A partly greasy, partly charged surface poses a chemical problem: a binder has to cover the hydrocarbon without stranding polar groups that water would otherwise satisfy. Here the surface belongs to a RelE/ParE family toxin of a type II toxin-antitoxin system from Sphaerotilaceae. Its helices mix leucine and alanine with aspartate and arginine, beside a strand and neighbouring loops. The binder is a 122-residue nanobody.

Target sequence: MRARWTREARAQLKHQVHYLAERNRQAADRLYLDAHAAADLIARHPEFGRPIDPRVREWGIGREKRYLLRYVPKALVVDIVEFWHTAQERSLPA

Starting nanobody: QVQLAESGGGLVQAGGSLRLSCAASGRTDYLAFEGWFRQAPGKERDFVAGILISYGNTYYADSVKGRFTITRDNYKNTLYLQMDSLKPEDTAVYYCKGIVLDRATLKFLDVWGQGTLVTVSS

This is the structural model for those sequences.
Amino acid sequence: MRARWTREARAQLKHQVHYLAERNRQAADRLYLDAHAAADLIARHPEFGRPIDPRVREWGIGREKRYLLRYVPKALVVDIVEFWHTAQERSLPA
Amino acid sequence: QVQLAESGGGLVQAGGSLRLSCAASGRTDYLAFEGWFRQAPGKERDFVAGILISYGNTYYADSVKGRFTITRDNYKNTLYLQMDSLKPEDTAVYYCKGIVLDRATLKFLDVWGQGTLVTVSS
Repeated sequence: MRARWTREARAQLKHQVHYLAERNRQAADRLYLDAHAAADLIARHPEFGRPIDPRVREWGIGREKRYLLRYVPKALVVDIVEFWHTAQERSLPA
Repeated sequence: QVQLAESGGGLVQAGGSLRLSCAASGRTDYLAFEGWFRQAPGKERDFVAGILISYGNTYYADSVKGRFTITRDNYKNTLYLQMDSLKPEDTAVYYCKGIVLDRATLKFLDVWGQGTLVTVSS
């Protein structure tokens, strides 16, 4: 029972944290902490997220839940597969 | 280090209300999440409600949505669970949990309170 971040999701989180840090370092630190705490909570209770298809669930964090984690529950792990801001173009990571 | 102390448990009639408190002390500036879990006899510890502290995002188990409300007083470092419309199946030991960043190892650690018993009769 643990969260595993895909390479893509880690890069997406890093991008969001660095983008926010240019405007508000304290908020960027909080986002980093919140994202990892949310991933741990998701791994313990994968049913919390909203299903968006048969395999993928979605979890909002941050102010007005503007940051989204998408994840896939599996037998022993939960894969965090996306992390993005709702106001940003989702097709960016290819 | 963070310590968590629950209070407010007791005996209440079905349909009644109860408020649990969880006071956090110590190095609470590294506390990222707090939540309530409950364990009925012979069962596993189940999630009840939680809050991400920085932005106040709240989360509830389906079984308690609309009946329970989680809040946090950030000045007192105290987490509350308002439990309304209580049912006999809500009977359990209620535990407060924190997720804390350990700055020395950069790992997140679980911290648990001692638990407080809630009994809902009839």

Nothing here is measured: the structures are predicted, and every change in binding is a judgement computed from the modelled interface. Numbering runs sequentially along each chain, without an antibody scheme, and residues are the nanobody's unless marked as the target's. Each design is built on and compared with the best so far, called the parent.

What does Y55A/Y59N/L101F do to CDR2 and CDR3?

Result: Computed binding goes down, and the starting design remains the parent. There, Tyr55 lies against target Asp34, Gly62 and Arg63, while Tyr59 covers target Leu41 and Trp59 and hydrogen-bonds to the strand. Leu101 touches target Leu33. The new design has no reliable pose, but removing two rings plausibly costs more surface than Phe101 can supply.

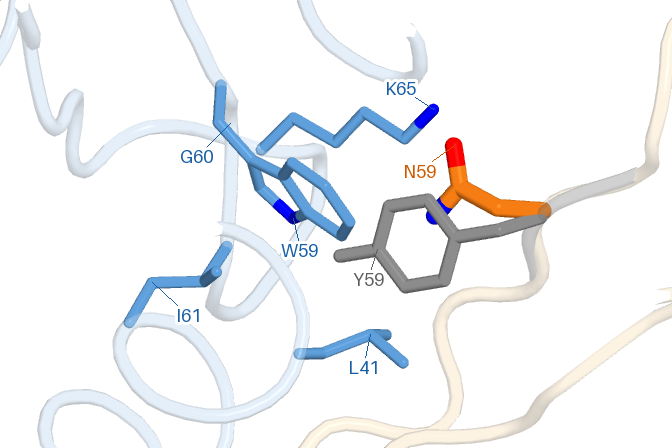
Y59N overlaid on the parent's pose near target Leu41, Trp59 and Gly60, with the old side chain gray, the new one orange and target residues blue. Each close-up shows one of several predicted models, with close polar atoms joined by dashes; some don't hold up in repeat predictions, and the text doesn't count them.

How does A32Q/S54G/L101V, one edit in each CDR, fare?

Result: Computed binding goes up sharply, and this design becomes the parent. Gln32 rests on target Leu33, which Ala32 only grazed. Ser54 touched target Arg30 and hydrogen-bonded to target Asp34; Gly54 bonds to that aspartate through its backbone. Tyr55 gains contact with target Arg30 and Leu31 and a bond to the backbone of target Ala27, while Val101 and Phe108 leave target Leu33. Glycine may let CDR2 settle closer, though the credit is shared.

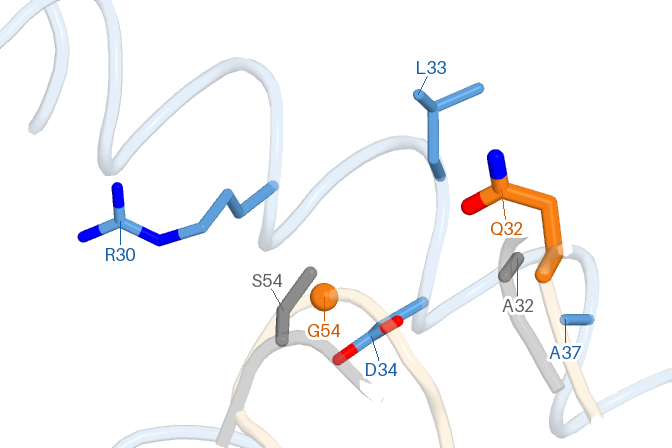
A32Q/S54G with target Arg30, Leu33, Asp34 and Ala37.

What happens with L52F/I53L/I99L, in CDR2 and CDR3?

Result: Computed binding goes down, so the parent stays. Leu52 sat on target Ala37 and Ile61, whereas Phe52 spreads over target Asp34, Ala37, Ala38, Leu41 and Trp59. However, the backbone bonds from Gly54 and Tyr55 to target Asp34 disappear, suggesting that the ring displaces the loop. Position 53 stays marginal, and position 99 still meets target Leu41.

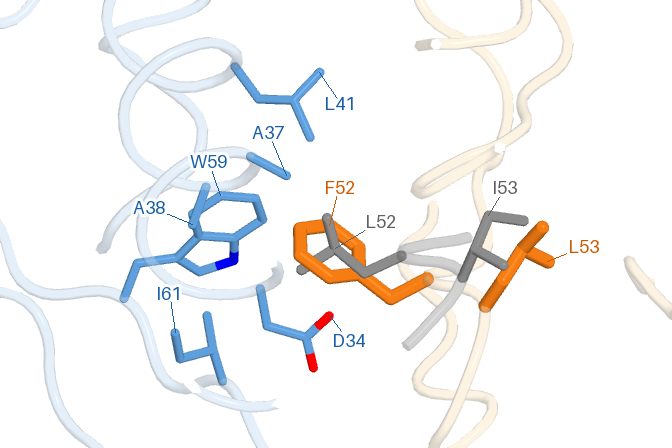
L52F/I53L with target Asp34, Ala37, Leu41 and Trp59.

What about L52I/G54V/Y59F, all within CDR2?

Result: Computed binding goes far down, with no dependable pose, and the edits are dropped. Isoleucine and valine branch next to the backbone, which could crowd the loop where Gly54 bonds to target Asp34. Phe59 also lacks the hydroxyl available for Tyr59's bond to the backbone of target Gly60.

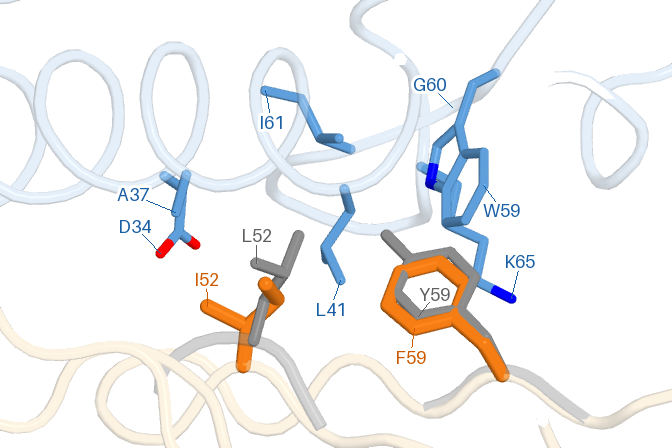
Y59F/L52I overlaid on the parent's pose near target Ala37, Trp59, Gly60 and Ile61.

Where does Y55K/R103Q/D110P, in CDR2 and CDR3, lead?

Result: It sends computed binding steeply down, and the parent stands. No trustworthy pose emerges. Lysine would replace a ring with a positive charge near target Arg30 and Arg63, and proline cannot make Asp110's salt bridge to target Arg44. Gln103 also shortens a side chain that lay on target Leu33.

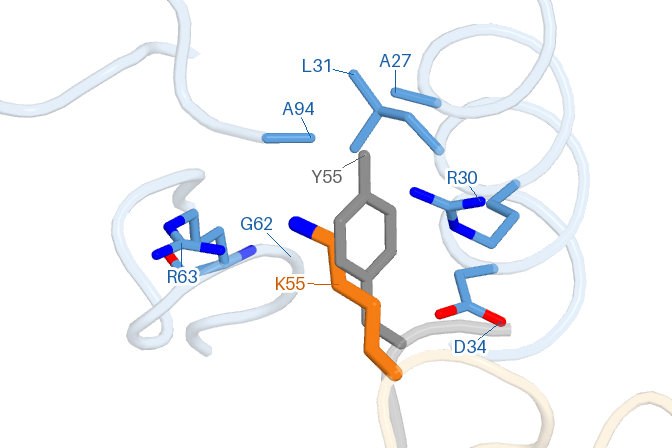
Y55K overlaid on the parent's pose near target Arg30, Leu31 and Arg63.

How does CDR2 respond to I53L/Y55F/N57T?

Result: Computed binding goes up, and all three edits enter the parent. Phe55 gives up tyrosine's bond to target Ala27 and its contact with target Arg63, but nestles against target Ala27, Arg30, Leu31 and Gly62. The ring thus seems to matter more than the hydroxyl. Thr57, like Asn57, bonds to the backbone of target Gly62, and Leu53 remains peripheral. Elsewhere, framework Phe37 reaches target Phe48, and Leu52 trades target Ala37 for target Trp59.

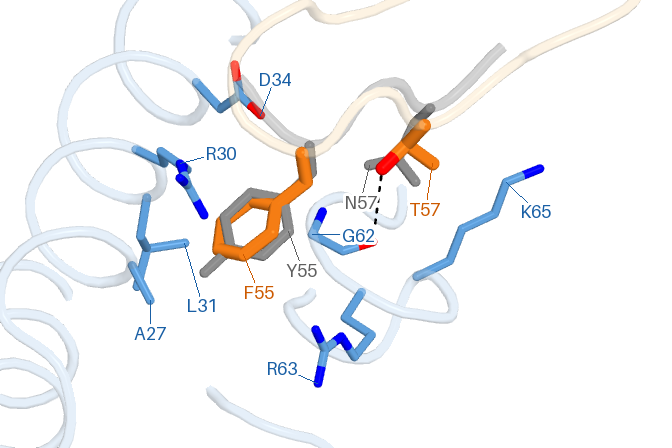
Y55F/N57T with target Ala27, Arg30, Leu31, Gly62 and Lys65.

What comes of F55S/R103Y/F108T, across CDR2 and CDR3?

Result: A large drop in computed binding leaves the parent in place. Ser55 adds a hydrogen bond to target Asp34 but abandons target Ala27, Arg30 and Leu31. Thr108 bonds to target Asp40 but leaves target His36 and Ala37, which Phe108 covered. Tyr103 keeps the contact with target Leu33. Small polar groups appear to be poor substitutes for these rings.

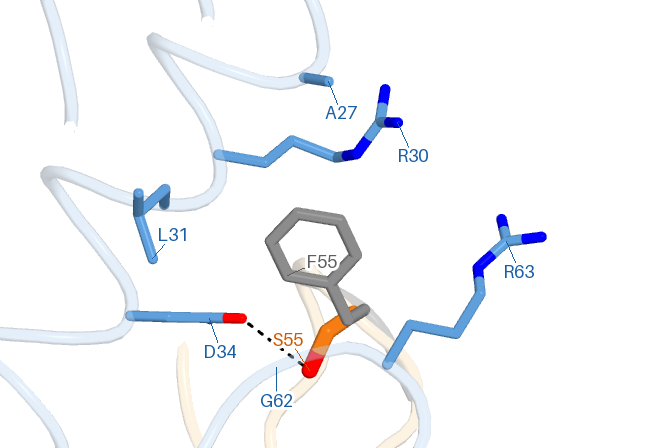
F55S with target Ala27, Arg30, Leu31 and Asp34.

What is the effect of F33D/T57I/I99M, spanning the three CDRs?

Result: Computed binding goes down heavily, and nothing is kept. Phe33 and Ile99 both lean on target Leu41, an awkward neighbour for aspartate's charge, though methionine is still greasy. Ile57 has no hydroxyl to offer the backbone of target Gly62. Without a credible pose, these explanations remain inferences.

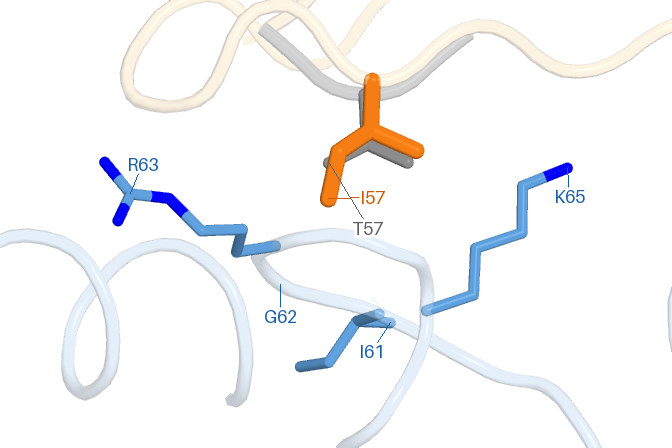
T57I overlaid on the parent's pose near target Ile61, Gly62 and Lys65.

And F55Q/Y59I/I99N, in CDR2 and CDR3?

Result: Again computed binding goes far down, no pose is convincing, and the parent holds. Amides replace the hydrocarbon facing target Leu31 and Leu41, and burying them would probably carry a cost in lost hydration. Ile59 removes both the ring beside target Trp59 and the hydroxyl available to target Gly60.

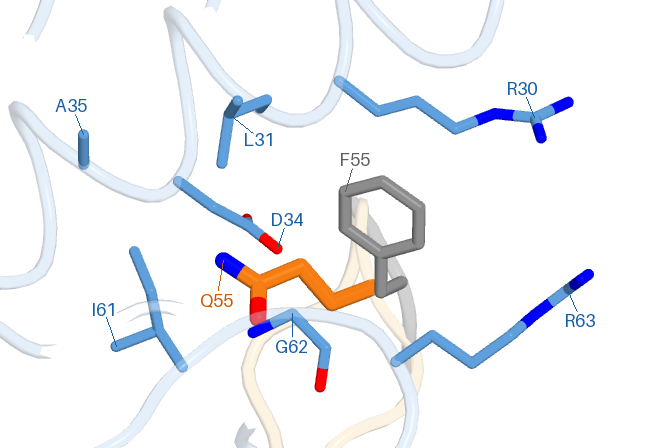
F55Q overlaid on the parent's pose near target Arg30, Leu31 and Gly62.

How does Y59A/I99L/L106F, in the same two loops, compare?

Result: Computed binding goes down, and the design is set aside. Ala59 still touches target Trp59 but loses target Lys65 and the bond to target Gly60. Leu99 stays on target Leu41, and Phe106 adds target Leu33 to the existing contact with target Tyr32. That extra coverage apparently cannot offset losses that also include Phe37's contact with target Phe48.

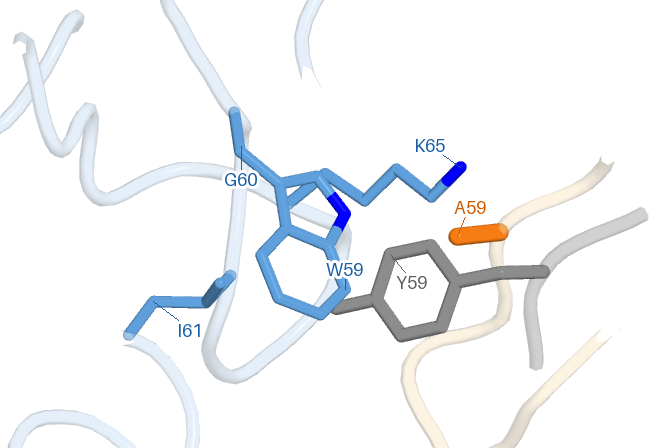
Y59A with target Trp59, Gly60 and Lys65.

What follows from F33W/L52R/L106I, with an edit in every CDR?

Result: Computed binding goes down sharply, so the parent is unchanged. The model finds no firm pose. Arg52 would bring charge to the spot where leucine meets target Trp59 and Ile61, and Trp33 may be too bulky against target Leu41. Ile106 reshapes the side chain that touched target Tyr32.

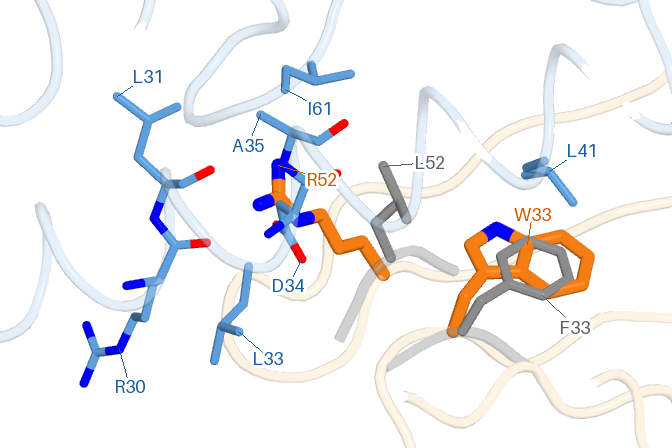
L52R/F33W overlaid on the parent's pose near target Asp34, Leu41 and Ile61.

What does G54P/R103K/D110N do in CDR2 and CDR3?

Result: It takes computed binding far down and is discarded, with the pose uncertain. Proline lacks the backbone NH that glycine can donate to target Asp34. Asn110 removes a like charge near target Asp40, but also forfeits the salt bridge to target Arg44. Lys103, replacing the arginine on target Leu33, is chemically the mildest edit.

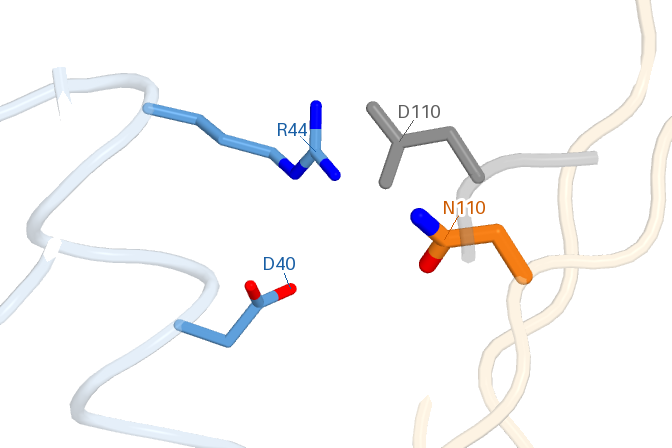
D110N with target Asp40 and Arg44.

How does L52K/G54R/Y59I, confined to CDR2, turn out?

Result: The fall in computed binding is large, and the parent remains. Positive charges might seem suited to target Asp34, but Lys52 replaces a hydrophobic contact and Arg54 adds bulk where the backbone approaches the helix. Ile59 cannot reproduce tyrosine's bond to target Gly60. With no reliable pose, the causes cannot be separated.

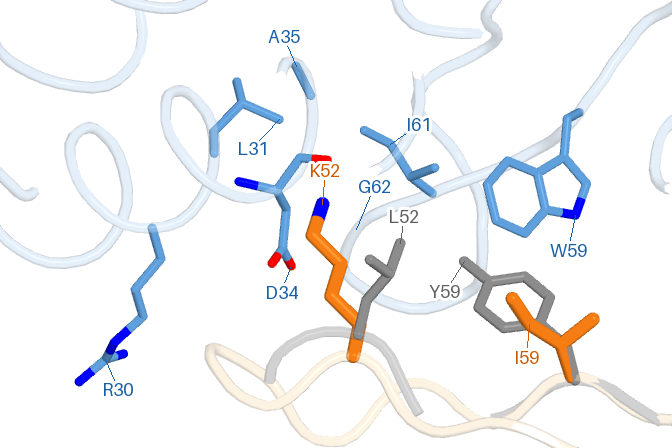
L52K/Y59I overlaid on the parent's pose near target Asp34, Trp59 and Ile61.

What happens to CDR1 and CDR2 with F33H/G54N/T57N?

Result: Computed binding goes a long way down, and the edits are not retained. His33 still meets target Leu41, though with a more polar ring. Asn54 bonds to target Asp34 in place of glycine's backbone and touches target Arg30. Asn57 keeps the bond to target Gly62 but shifts from target Lys65 to target Ile61. Phe37 loses target His45 and Phe48, hinting at a change in seating, although the contacts explain the size of the drop poorly.

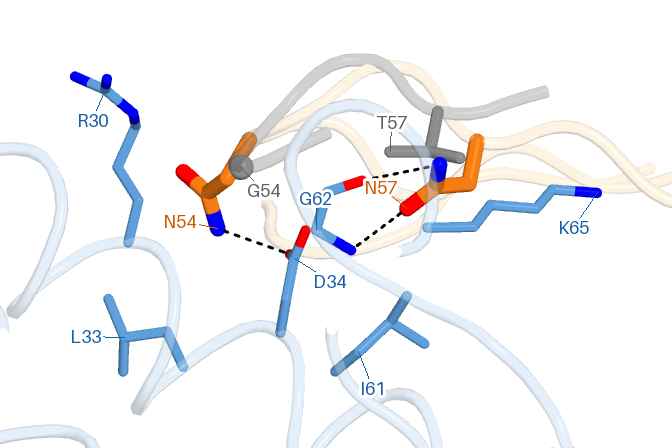
T57N/G54N with target Arg30, Asp34, Ile61 and Gly62.

What about E34M/K97Y/I99L, in CDR1 and CDR3?

Result: Computed binding goes up, making this the parent. Lys97 hydrogen-bonded to target His45 but held a positive charge near target Arg44; Tyr97 only brushes them and probably relieves that repulsion. Leu99 extends from target Leu41 to target Ala37 and Arg44. Phe108 gains a backbone bond to target Arg44, and Asp110 no longer sits near target Asp40. Position 34 makes no lasting contact either way. I99L also appeared in two weaker-ranked designs, so it cannot be credited alone.

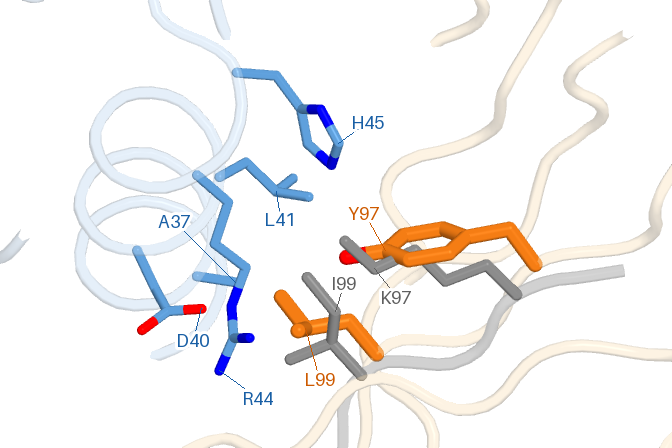
I99L/K97Y with target Ala37, Leu41, Arg44 and His45.

How does T58E/Y59Q/L99Y, in CDR2 and CDR3, perform?

Result: Computed binding goes down steeply, and the parent is kept. Glu58 preserves the backbone bond to target Lys65. Gln59 bonds to target Phe48 and Trp59 but gives up target Gly60 and Lys65. Tyr99 bonds to target Asp40 and leaves target Arg44, while Gln32 and Phe108 both lose target Ala37. The new hydrogen bonds seem to come at the expense of the existing fit.

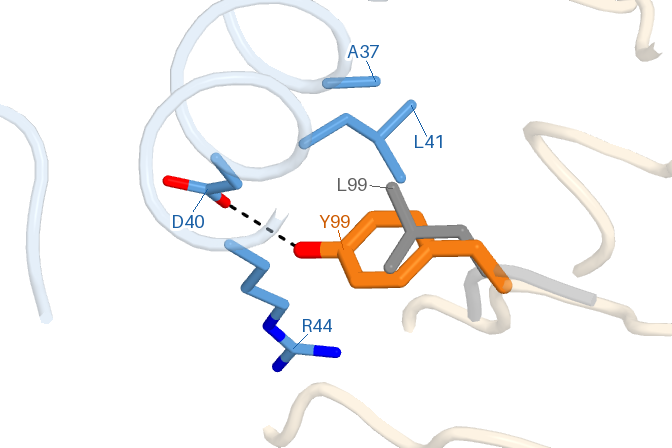
L99Y with target Ala37, Asp40, Leu41 and Arg44.

What does L52G/Y59F/L99K bring to CDR2 and CDR3?

Result: It brings computed binding far down, without a settled pose, and is not carried forward. Gly52 removes the side chain that met target Asp34 and Ile61, and Phe59 lacks a hydroxyl for target Gly60. Lys99 would put charge against target Leu41 and near target Arg44, likely unfavorable on both counts.

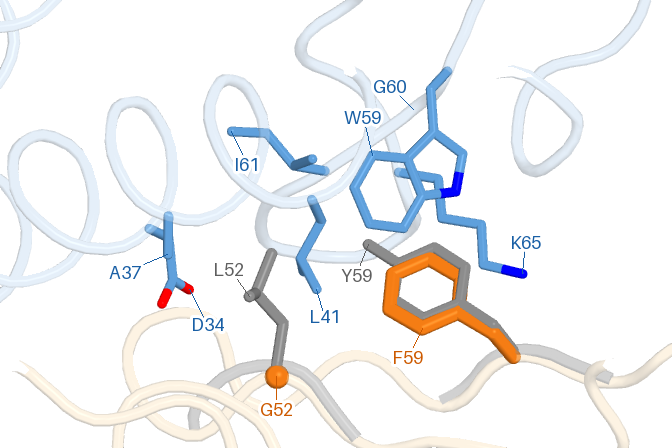
Y59F/L52G overlaid on the parent's pose near target Asp34, Trp59, Gly60 and Ile61.

Where does G54L/L106K/F108P leave those two loops?

Result: Computed binding goes down markedly, so the parent stays. Leu54 touches target Arg30 and Leu33 but loses the backbone bond to target Asp34, and Gln32 loses its bond there too. Lys106 leaves target Tyr32 and His36. Pro108 keeps target Asp40 and Arg44 but uncovers target His36 and Ala37. Both loops appear to loosen their hold on the helix.

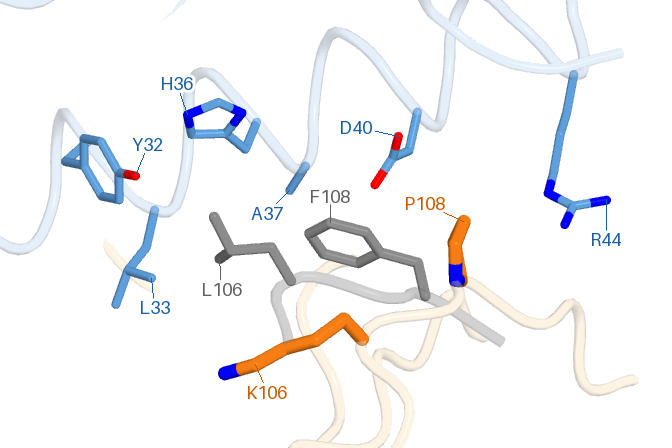
F108P/L106K with target Tyr32, His36, Ala37 and Asp40.

What is the outcome of Q32Y/G54Y/F55V, in CDR1 and CDR2?

Result: Computed binding goes far down, and the parent is retained. Tyr32 loses glutamine's bond to target Asp34 and its contact with target Leu33. Tyr54 touches target Arg30 and bonds to target Asp34, but Val55 reaches only target Arg63, giving up all of Phe55's contacts. A ring at 54 apparently does not replace one at 55.

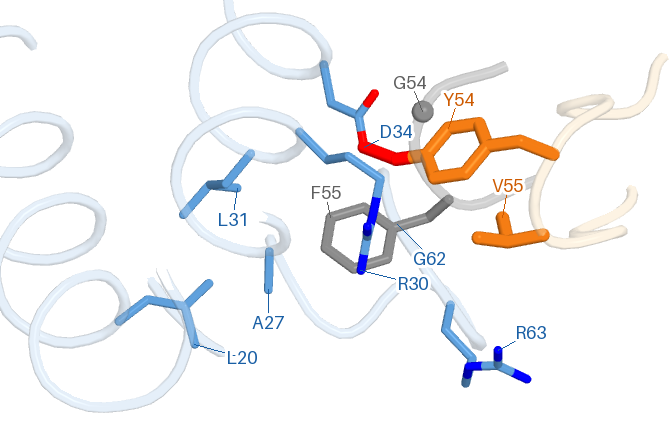
G54Y/F55V with target Ala27, Arg30, Leu31, Asp34 and Arg63.

The best design overall is the one produced by E34M/K97Y/I99L, which inherits A32Q/S54G/L101V and I53L/Y55F/N57T. Its predicted binding is far above the start's, and its interface is modelled with confidence.

Final nanobody: QVQLAESGGGLVQAGGSLRLSCAASGRTDYLQFMGWFRQAPGKERDFVAGILLGFGTTYYADSVKGRFTITRDNYKNTLYLQMDSLKPEDTAVYYCYGLVVDRATLKFLDVWGQGTLVTVSS

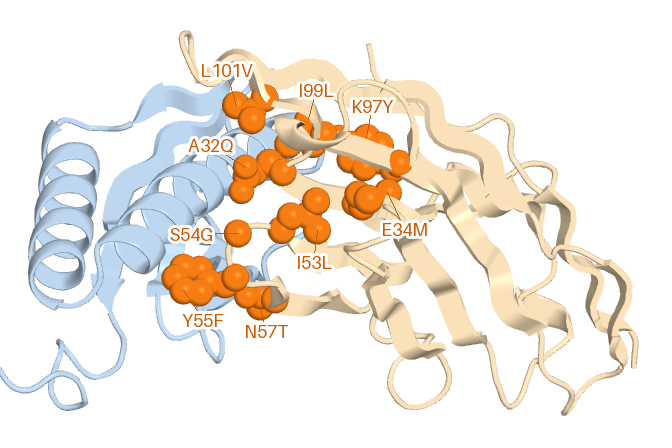
The final complex, with the target pale blue, the nanobody pale orange and side chains that differ from the start as orange spheres.

So what does this target want from a binder? Because edits always came in groups, the preferences are inferred. The predictions favor a close-fitting CDR2, with glycine at 54, an aromatic ring at 55 against target Arg30 and Leu31, and both backbones bonding to target Asp34, helped by Gln32. Along the target's strand and loop, they favor leucine at 52, a small hydrogen-bonding residue at 57 and tyrosine at 59.

They also favor hydrophobic cover: Phe33 and Leu99 on target Leu41, Leu106 and Phe108 around target His36, and framework Phe37 and Phe47 on target His45 and Phe48. Near target Arg44, they prefer an acid at 110 and a neutral residue at 97. Avoid bulk or proline at 54, charge at 33, 52 or 99, and trading the rings at 55, 59 or 108 for smaller side chains, even when a new hydrogen bond comes with the exchange.